# Mutations in a minibinder against a Spirochaetia acyl-CoA thioester hydrolase

The target was an acyl-CoA thioester hydrolase from Spirochaetia.

Target sequence: MAVLKNRPERALPEGLGKSESRGVFLCTLPVLWCDLDANGHLNNGRYQSYLDEARMQAFDHAGLGVATMRANNQGPVIYEATLRYRSPVEHPESLTILTWLDSTNRSRGNVKQEMYRASDQCLVCEASFKGIFMDFNRGRPINFPERFLDAFGLP

Starting binder sequence: MSEKILVRLRIPARPSKDRATVVLFDPNNPGEAYAVEVENADELKDNDYYWVYREGGALRFERVQ

Here is the predicted structure of the unmutated complex.
């Protein structure tokens, strides 16, 4: 073996790796073989599916999971999505996805996400999703719940 | 004082001048990332490398030159 880079075990600083933070949600998802294009790269049209999954996991953590939204007949309506592709993704690979709220104004929110290759921590995609939180029973916007804003570290 | 670990910081959000939620990427353990809420964060630089350790119960950040 030319290079075995086993490092001696180190004690992590207390509190790292054991608790969820407020404000930023981390999610790691495996790249699926079926999502590759003919060049062996993650198809650009498939990036959004990974971002959507990570965003729903963040919402679930913050108290607005699919079951809750369905029960209350409420949900975000996305009106703008921006994706910027920075580097290719191949297989095997996993994606570490950061999800946070950039801003909110009552019913409006701008969800930001970043994708990194887990293997080398390279930024591969930046994304923004602007939406309005709707009450579909009343057909009008409603404010995000305080629990949701608190989980994302917003006032 | 705990052993220092090398991380690269990503600071997606600063809810105030002094508070930040930071993501710590450990380049010596790819695939490992941690998120922590930090107070007194005004001098932390996004995308820079730091030594991170605990001293007296507090999480400390020492910038790598």
């Amino acid at each position: 073996m030319a290079v075995l880079k086993n490092r001696p075990e180190r004690a992590l600083p207390e509190g790292l790796g054991k608790s969820e933070s407020r404000g930023v949600f981390l999610c790691t998802l495996p790249v699926l073989w079926c999502d590759l294009d003919a060049n062996g790269h993650l198809n650009n049209g498939r990036y959004q599916s990974y971002l959507d999954e990570a965003r729903m996991q963040a919402f679930d953590h913050a108290g607005l999971g699919v079951a809750t939204m369905r029960a209350n007949n409420q949900g975000p309506v996305i009106y703008e999505a921006t994706l910027r592709y920075r580097s290719p993704v191949e297989h095997p690979e996993s994606l570490t996805i950061l999800t946070w709220l950039d801003s909110t104004n009552r019913s409006r929110g701008n969800v930001k996400q970043e994708m990194y290759r887990a293997s080398d921590q390279c930024l591969v995609c930046e994304a923004s999703f602007k939406g309005i939180f709707m009450d579909f029973n009343r057909g009008r916007p409603i404010n995000f719940p305080e629990r949701f804003l608190d989980a994302f570290g917003l006032p | 004082m705990s052993e220092k670990i090398l991380v690269r910081l990503r600071i997606p959000a600063r809810p105030s001048k002094d508070r930040a939620t930071v993501v710590l990427f450990d380049p010596n353990n790819p695939g490992e990332a941690y998120a922590v809420e930090v107070e007194n964060a005004d001098e932390l630089k996004d995308n820079d490398y730091y030594w991170v350790y605990r001293e007296g119960g507090a999480l400390r950040f020492e910038r790598v030159q």

Nothing was assayed, and all structures and binding effects described here were computed.

## Design 1: p.Arg10Glu, p.Pro15Val, p.Arg54Glu

In the starting binder, the first baseline, Arg10 formed a salt bridge with target Glu114, Pro15 grazed target Gly153, and Arg54 lay against target Pro13 and Glu14. The variant was predicted to be a far weaker binder and was discarded. It could not be placed reliably, possibly because both new carboxylates would face target glutamates.

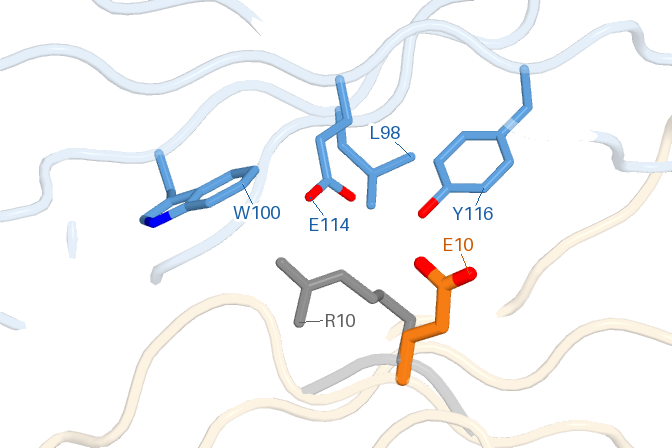
The p.Arg10Glu mutation overlaid on the baseline pose near target Trp100 and Glu114, with the old side chain gray, the new one orange and target residues blue. In every panel, a dashed line is a polar contact in that particular model; only those that persist from model to model count as bonds in the text.

## Design 2: p.Glu3Pro, p.Phe25Leu

Binder Glu3 brushed target Arg10, Ala11 and Pro13, while Phe25 rested on target Tyr116 and Gln121. This form performed far worse than the baseline in prediction and was dropped. No dependable binding mode emerged. Leucine may have been a poor substitute for a flat aromatic ring, although the proline could also have contributed.

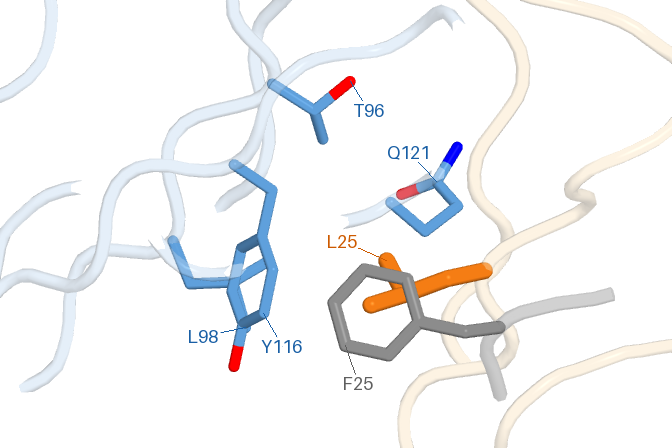
The p.Phe25Leu mutation beside target Leu98, Tyr116 and Gln121.

## Design 3: p.Glu3Met, p.Ala13Met, p.Thr21Ser

Binder Glu3 and Ala13 made only marginal contacts, the latter with target Trp100; Thr21 hydrogen-bonded to the backbone of target Arg22 and touched Val24. Together, the mutations were expected to improve binding, and this design became the baseline. Met3 reached target Arg7, and Met13 settled against target Gly23, Trp100 and Gly153. Ser21 kept the threonine's contacts and added target Gly23. A long, flexible side chain covering the tryptophan plausibly helped, though no mutation was isolated.

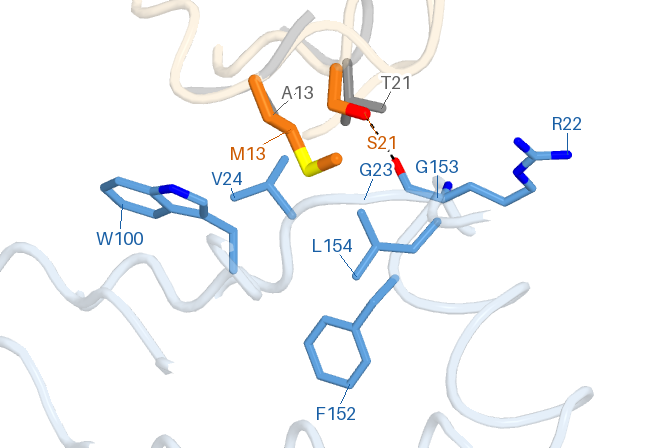
The p.Thr21Ser and p.Ala13Met mutations near target Arg22, Gly23, Val24 and Trp100.

## Design 4: p.Arg19Val, p.Leu24Ile, p.Phe25Glu

Binder Arg19 sat near the like-charged target Arg22, Leu24 touched target Leu16, and Phe25 covered target Tyr116 and Gln121. The variant was computed to bind far more weakly than the baseline and was set aside. Its position on the target was unresolved. Any relief of repulsion was perhaps outweighed by exchanging the Phe25 ring for a charge.

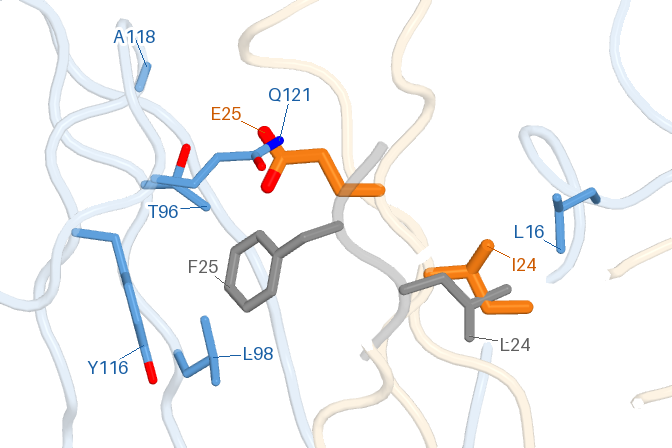
The p.Phe25Glu and p.Leu24Ile mutations overlaid on the baseline pose near target Leu16, Tyr116 and Gln121.

## Design 5: p.Met3Glu, p.Pro15Leu

Binder Met3 contacted target Arg7, and Pro15 contacted target Gly153. This form was predicted to outperform the baseline and replaced it. The restored Glu3 had no lasting contact, while Leu15 stayed on target Gly153, which Met13 relinquished. Binder Ser21 exchanged packing on target Val24 for a hydrogen bond to its backbone. Releasing proline's constraint on the binder strand may have allowed a better fit.

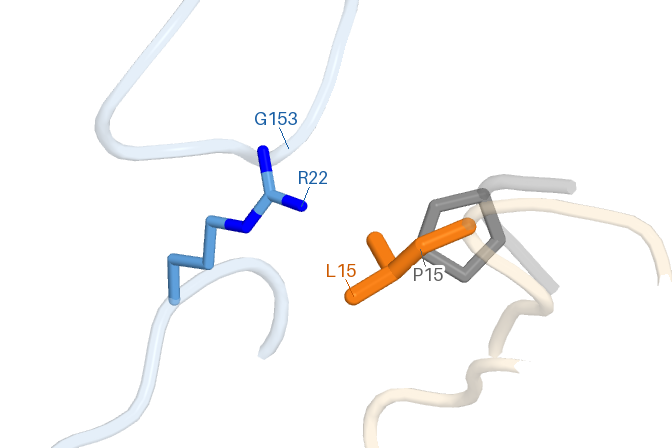
The p.Pro15Leu mutation near target Arg22 and Gly153.

## Design 6: p.Ser21Asp, p.Asp26Leu

Binder Ser21 hydrogen-bonded to the backbone of target Arg22 and Val24, and the backbone of Asp26 bonded to target Gln121. These mutations were expected to compromise binding and were not retained. Leu26 preserved the backbone bond. Asp21 bonded to target Ser21, Arg22 and Gly23 but only packed against Val24. The cost of stripping water from a carboxylate may have exceeded the value of its new bonds.

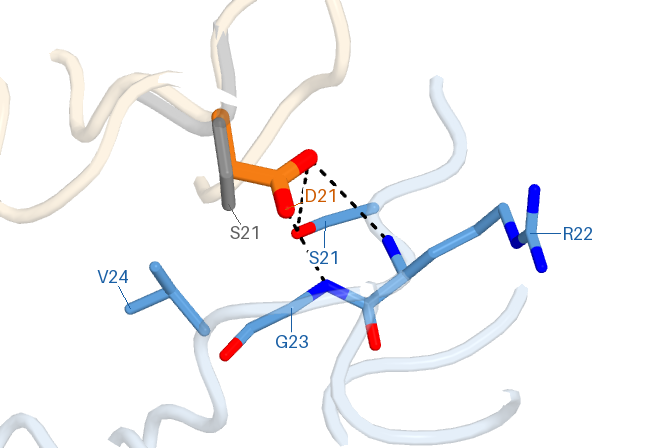
The p.Ser21Asp mutation beside target Ser21, Arg22, Gly23 and Val24.

## Design 7: p.Val23Asn, p.Val36Leu

Binder Val23 nestled among target Val24, Leu26 and Leu98, whereas Val36 only skimmed target Ser21. The variant was a far weaker predicted binder than the baseline and was rejected. No credible complex was obtained, probably because a polar amide would lack hydrogen-bond partners among those aliphatic side chains.

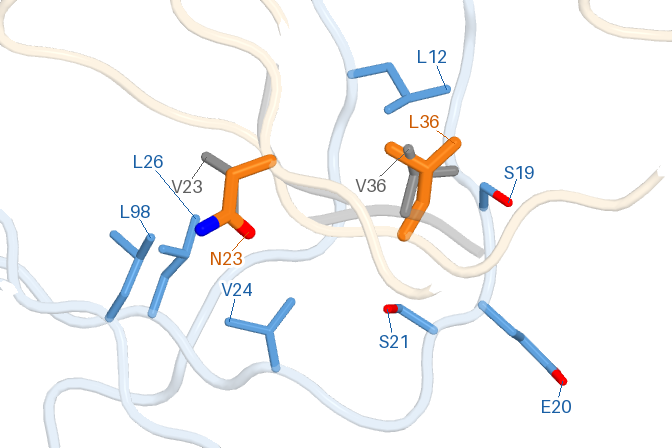
The p.Val23Asn and p.Val36Leu mutations overlaid on the baseline pose near target Ser21, Val24, Leu26 and Leu98.

## Design 8: p.Arg10Gln, p.Pro12Leu

Binder Arg10 paired with target Glu114, and the loop residue Pro12 lay on target Val24 and Trp100. This form performed far below the baseline in prediction and was abandoned. Its placement was uncertain. Glutamine could not supply the positive charge and leucine may have loosened the loop; either might have sufficed.

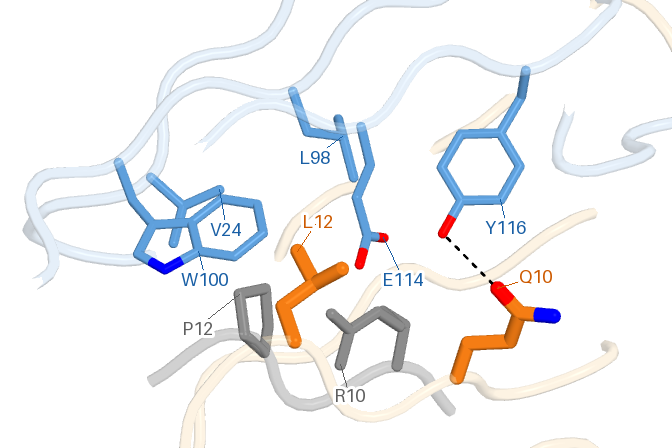
The p.Pro12Leu and p.Arg10Gln mutations near target Val24, Trp100 and Glu114.

## Design 9: p.Leu15Tyr, p.Gly31Ala

Binder Leu15 touched target Gly153, and Gly31 shared a backbone hydrogen bond with target Ala118. The changes were expected to impair binding, so the baseline stood. Both contacts survived, and Tyr15 bonded to the backbone of target Arg22, but binder Ser21 lost its bond to target Val24. The larger ring may have disturbed this region, or alanine may have strained a loop suited to glycine.

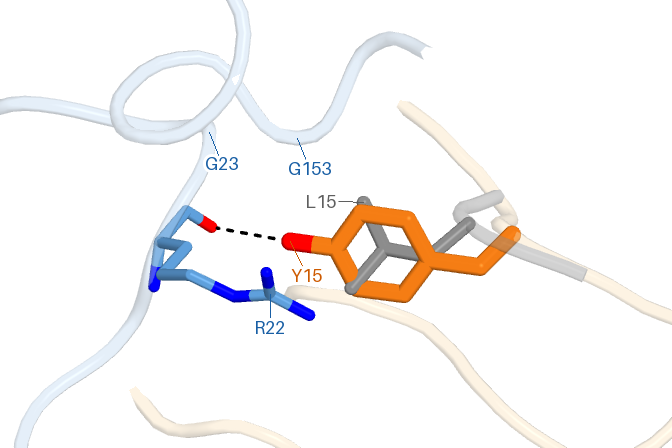
The p.Leu15Tyr mutation near target Arg22, Gly23 and Gly153.

## Design 10: p.Tyr53Ala, p.Arg54Asn

Neither binder Tyr53 nor Arg54 held a persistent target contact in the baseline. Predicted binding was about the same as before, and the mutations were not adopted. Ala53 grazed target Pro13, while Asn54 met target Pro13 and Glu14 and bonded to the latter's backbone. Contacts with this target loop were apparently worth little.

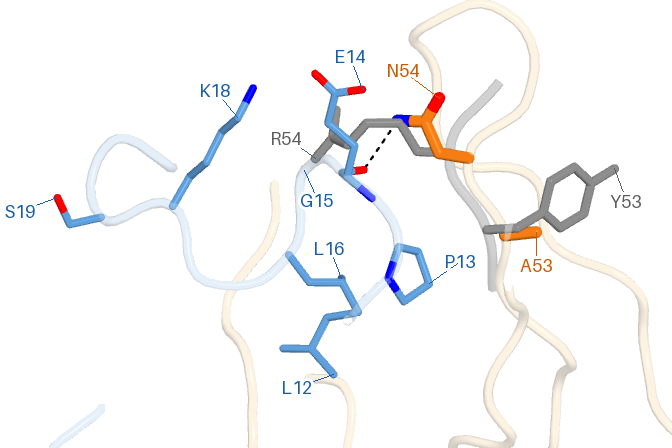
The p.Arg54Asn and p.Tyr53Ala mutations near target Pro13 and Glu14.

## Design 11: p.Ala35Glu, p.Val52Ala

Binder Ala35 lay against target Leu26, and Val52 made no consistent contact. This form fared worse than the baseline in prediction and was discarded. Glu35 reached target Phe25 and Leu26 and bonded to the Leu26 backbone; Ala52 remained unengaged. A charge beside nonpolar residues may have been costly, as may the loss of valine from a binder strand.

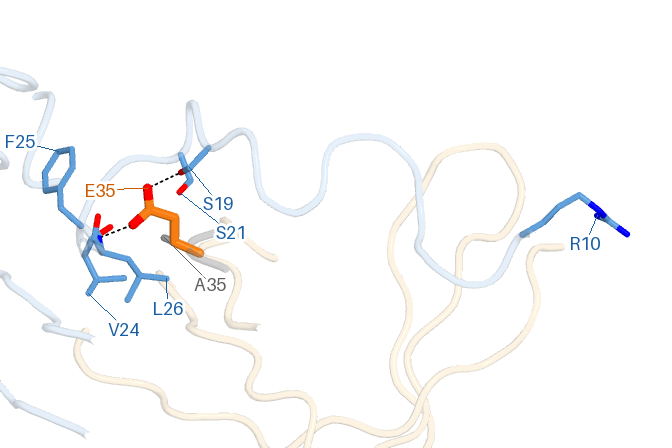
The p.Ala35Glu mutation beside target Phe25 and Leu26.

## Design 12: p.Ile5Met, p.Met13Arg, p.Val22Pro

Binder Ile5 touched target Pro13, Met13 covered target Gly23 and Trp100, and Val22 brushed target Val24. The mutations were expected to compromise binding severely and were dropped. The binder shifted, moving Met5 onto target Arg10, Ala11 and Leu12, leaving Pro22 disengaged and breaking the salt bridge to target Glu114. Arg13 ended up near target Lys112. That repulsion and a strand distorted by proline were both plausible causes.

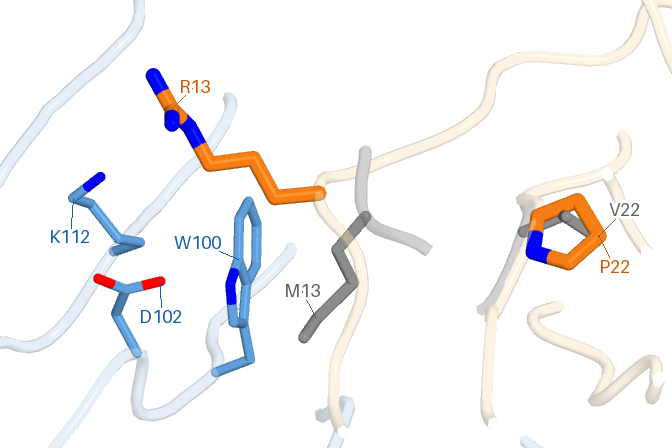
The p.Met13Arg and p.Val22Pro mutations near target Trp100, Asp102 and Lys112, with the old binder overlaid on the new pose.

## Design 13: p.Arg10Lys, p.Val23Gln, p.Leu59Phe

Binder Arg10 bridged to target Glu114, Val23 occupied the patch of target Val24, Leu26 and Leu98, and Leu59 had no stable contact. The variant was computed to be far weaker than the baseline and was rejected. It found no reliable orientation. Since lysine preserved the charge, another amide at position 23 was the likelier culprit, though arginine's particular geometry might also have mattered.

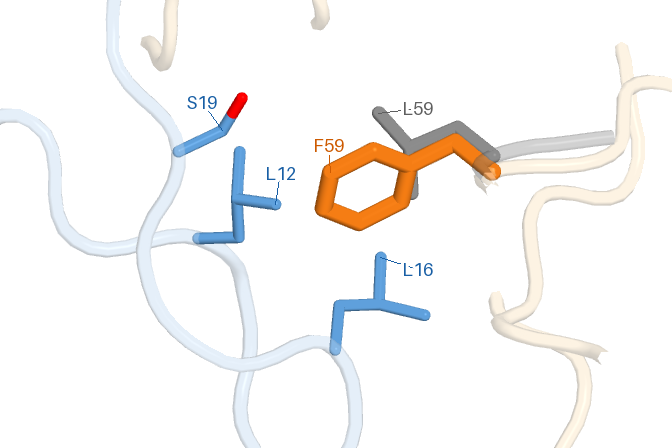
The p.Leu59Phe mutation overlaid on the baseline pose near target Leu12, Leu16 and Ser19.

## Design 14: p.Met13Ala, p.Ser21Thr, p.Asn29Glu

Binder Met13 contacted target Gly23 and Trp100, Ser21 bonded to the backbone of target Arg22 and Val24, and Asn29 skimmed target Gln121. This form was predicted to perform worse than the baseline and was not kept. Glu29 gained a salt bridge with target Arg7, but Ala13 lost target Gly23, and Thr21 lacked the bond to target Val24. The result was consistent with a joint benefit from Met13 and Ser21, although Glu29 confounded the comparison.

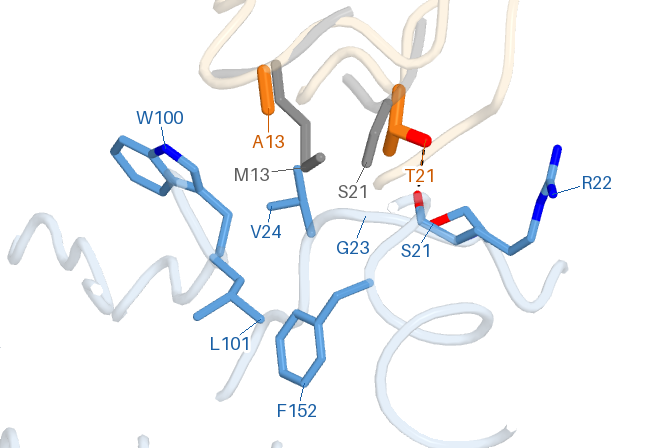
The p.Ser21Thr and p.Met13Ala mutations near target Arg22, Gly23, Val24 and Trp100.

## Design 15: p.Tyr34Trp, p.Val36Leu

Binder Tyr34 rested on target Ala11 and Leu12, and Val36 grazed target Ser21. The mutations were expected to leave binding essentially unchanged, and the baseline remained. Trp34 lay on target Leu12 and Pro13 and bonded to the Pro13 backbone, while Leu36 made only glancing contacts. A larger polar aromatic thus seemed acceptable, and the apparent tolerance of Leu36 further implicated Asn23 in design 7.

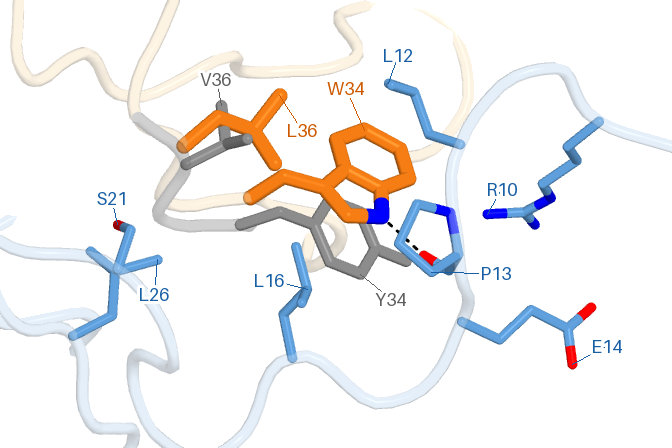
The p.Tyr34Trp and p.Val36Leu mutations near target Leu12, Pro13 and Ser21.

## Design 16: p.Ser21Leu, p.Tyr34Phe

Binder Ser21 bonded to the backbone of target Arg22 and Val24, and Tyr34 touched target Ala11 and Leu12. The variant was a far weaker predicted binder than the baseline and was set aside. Leu21 pressed on target Gly23 and Val24 without hydrogen bonding, and Phe34 met target Leu12 and Gly17. Binder Met13 and Leu15 lost target Gly23 and Gly153, respectively. Replacing the serine hydroxyl with nonpolar bulk probably unsettled this region, though Phe34 could not be cleared.

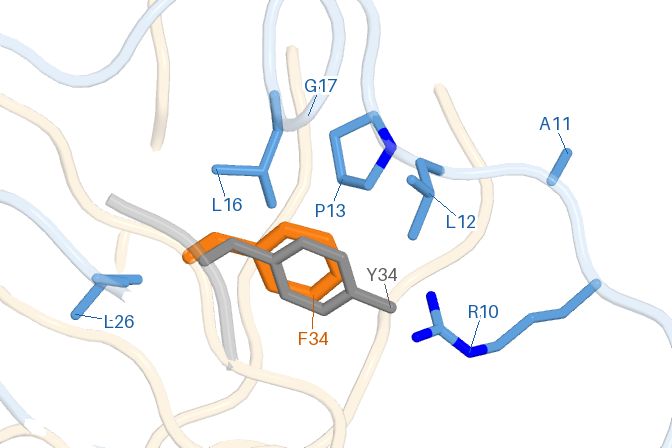
The p.Tyr34Phe mutation near target Ala11, Leu12 and Gly17.

## Design 17: p.Val23His, p.Val52Ala

Binder Val23 sat against target Val24, Leu26 and Leu98, while Val52 had no enduring contact. This form performed far worse than the baseline in prediction and was discarded. No trustworthy arrangement was found. Because design 11 had retained its pose with Ala52, a bulky, polar histidine in the hydrophobic patch was the more probable cause.

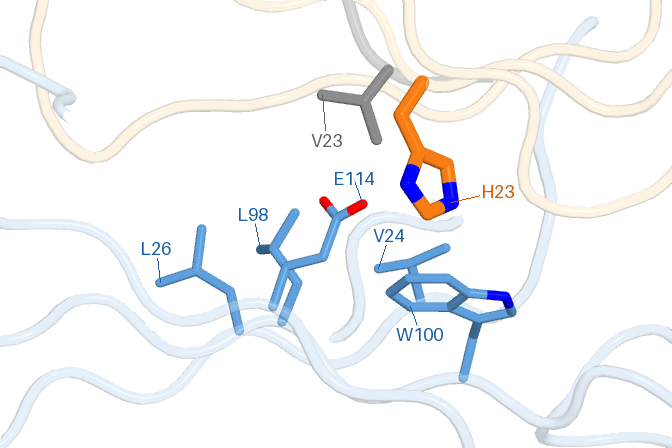
The p.Val23His mutation beside target Val24, Leu26 and Leu98.

## The final binder and the target's preferences

The best design overall was design 5, which differed from the start by p.Ala13Met, p.Pro15Leu and p.Thr21Ser. It was predicted to bind far better than the starting binder, through a confidently modelled interface.

Final binder sequence: MSEKILVRLRIPMRLSKDRASVVLFDPNNPGEAYAVEVENADELKDNDYYWVYREGGALRFERVQ

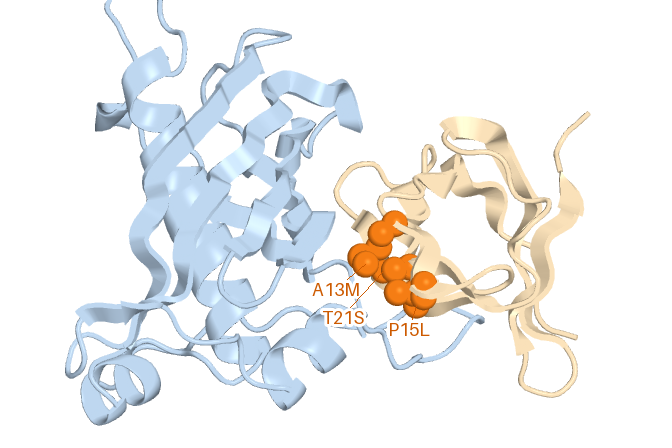
The final complex, with the target pale blue, the binder pale orange and the side chains that differ from the start as orange spheres.

Mutations were always combined, so preferences at single positions remained inferences. The predictions favored a compact hydrophobic residue at binder position 23 against target Val24, Leu26 and Leu98, arginine at 10 opposite target Glu114, and phenylalanine at 25 on target Tyr116 and Gln121. Around target Trp100 and Gly153, they favored binder Pro12, Met13 and Leu15, with a small hydroxyl at binder position 21 for the backbone of target Arg22 and Val24. Binder position 34 accepted tyrosine or tryptophan beside target Leu12, while the small binder residues Gly31 and Ala35 appeared best retained.

The predictions disfavored polar residues at binder position 23, replacement of Arg10 or Phe25, charge or bulk at 21, charge at 13 or 35, and proline within the strand at 22. Added peripheral contacts did not by themselves signal stronger predicted binding.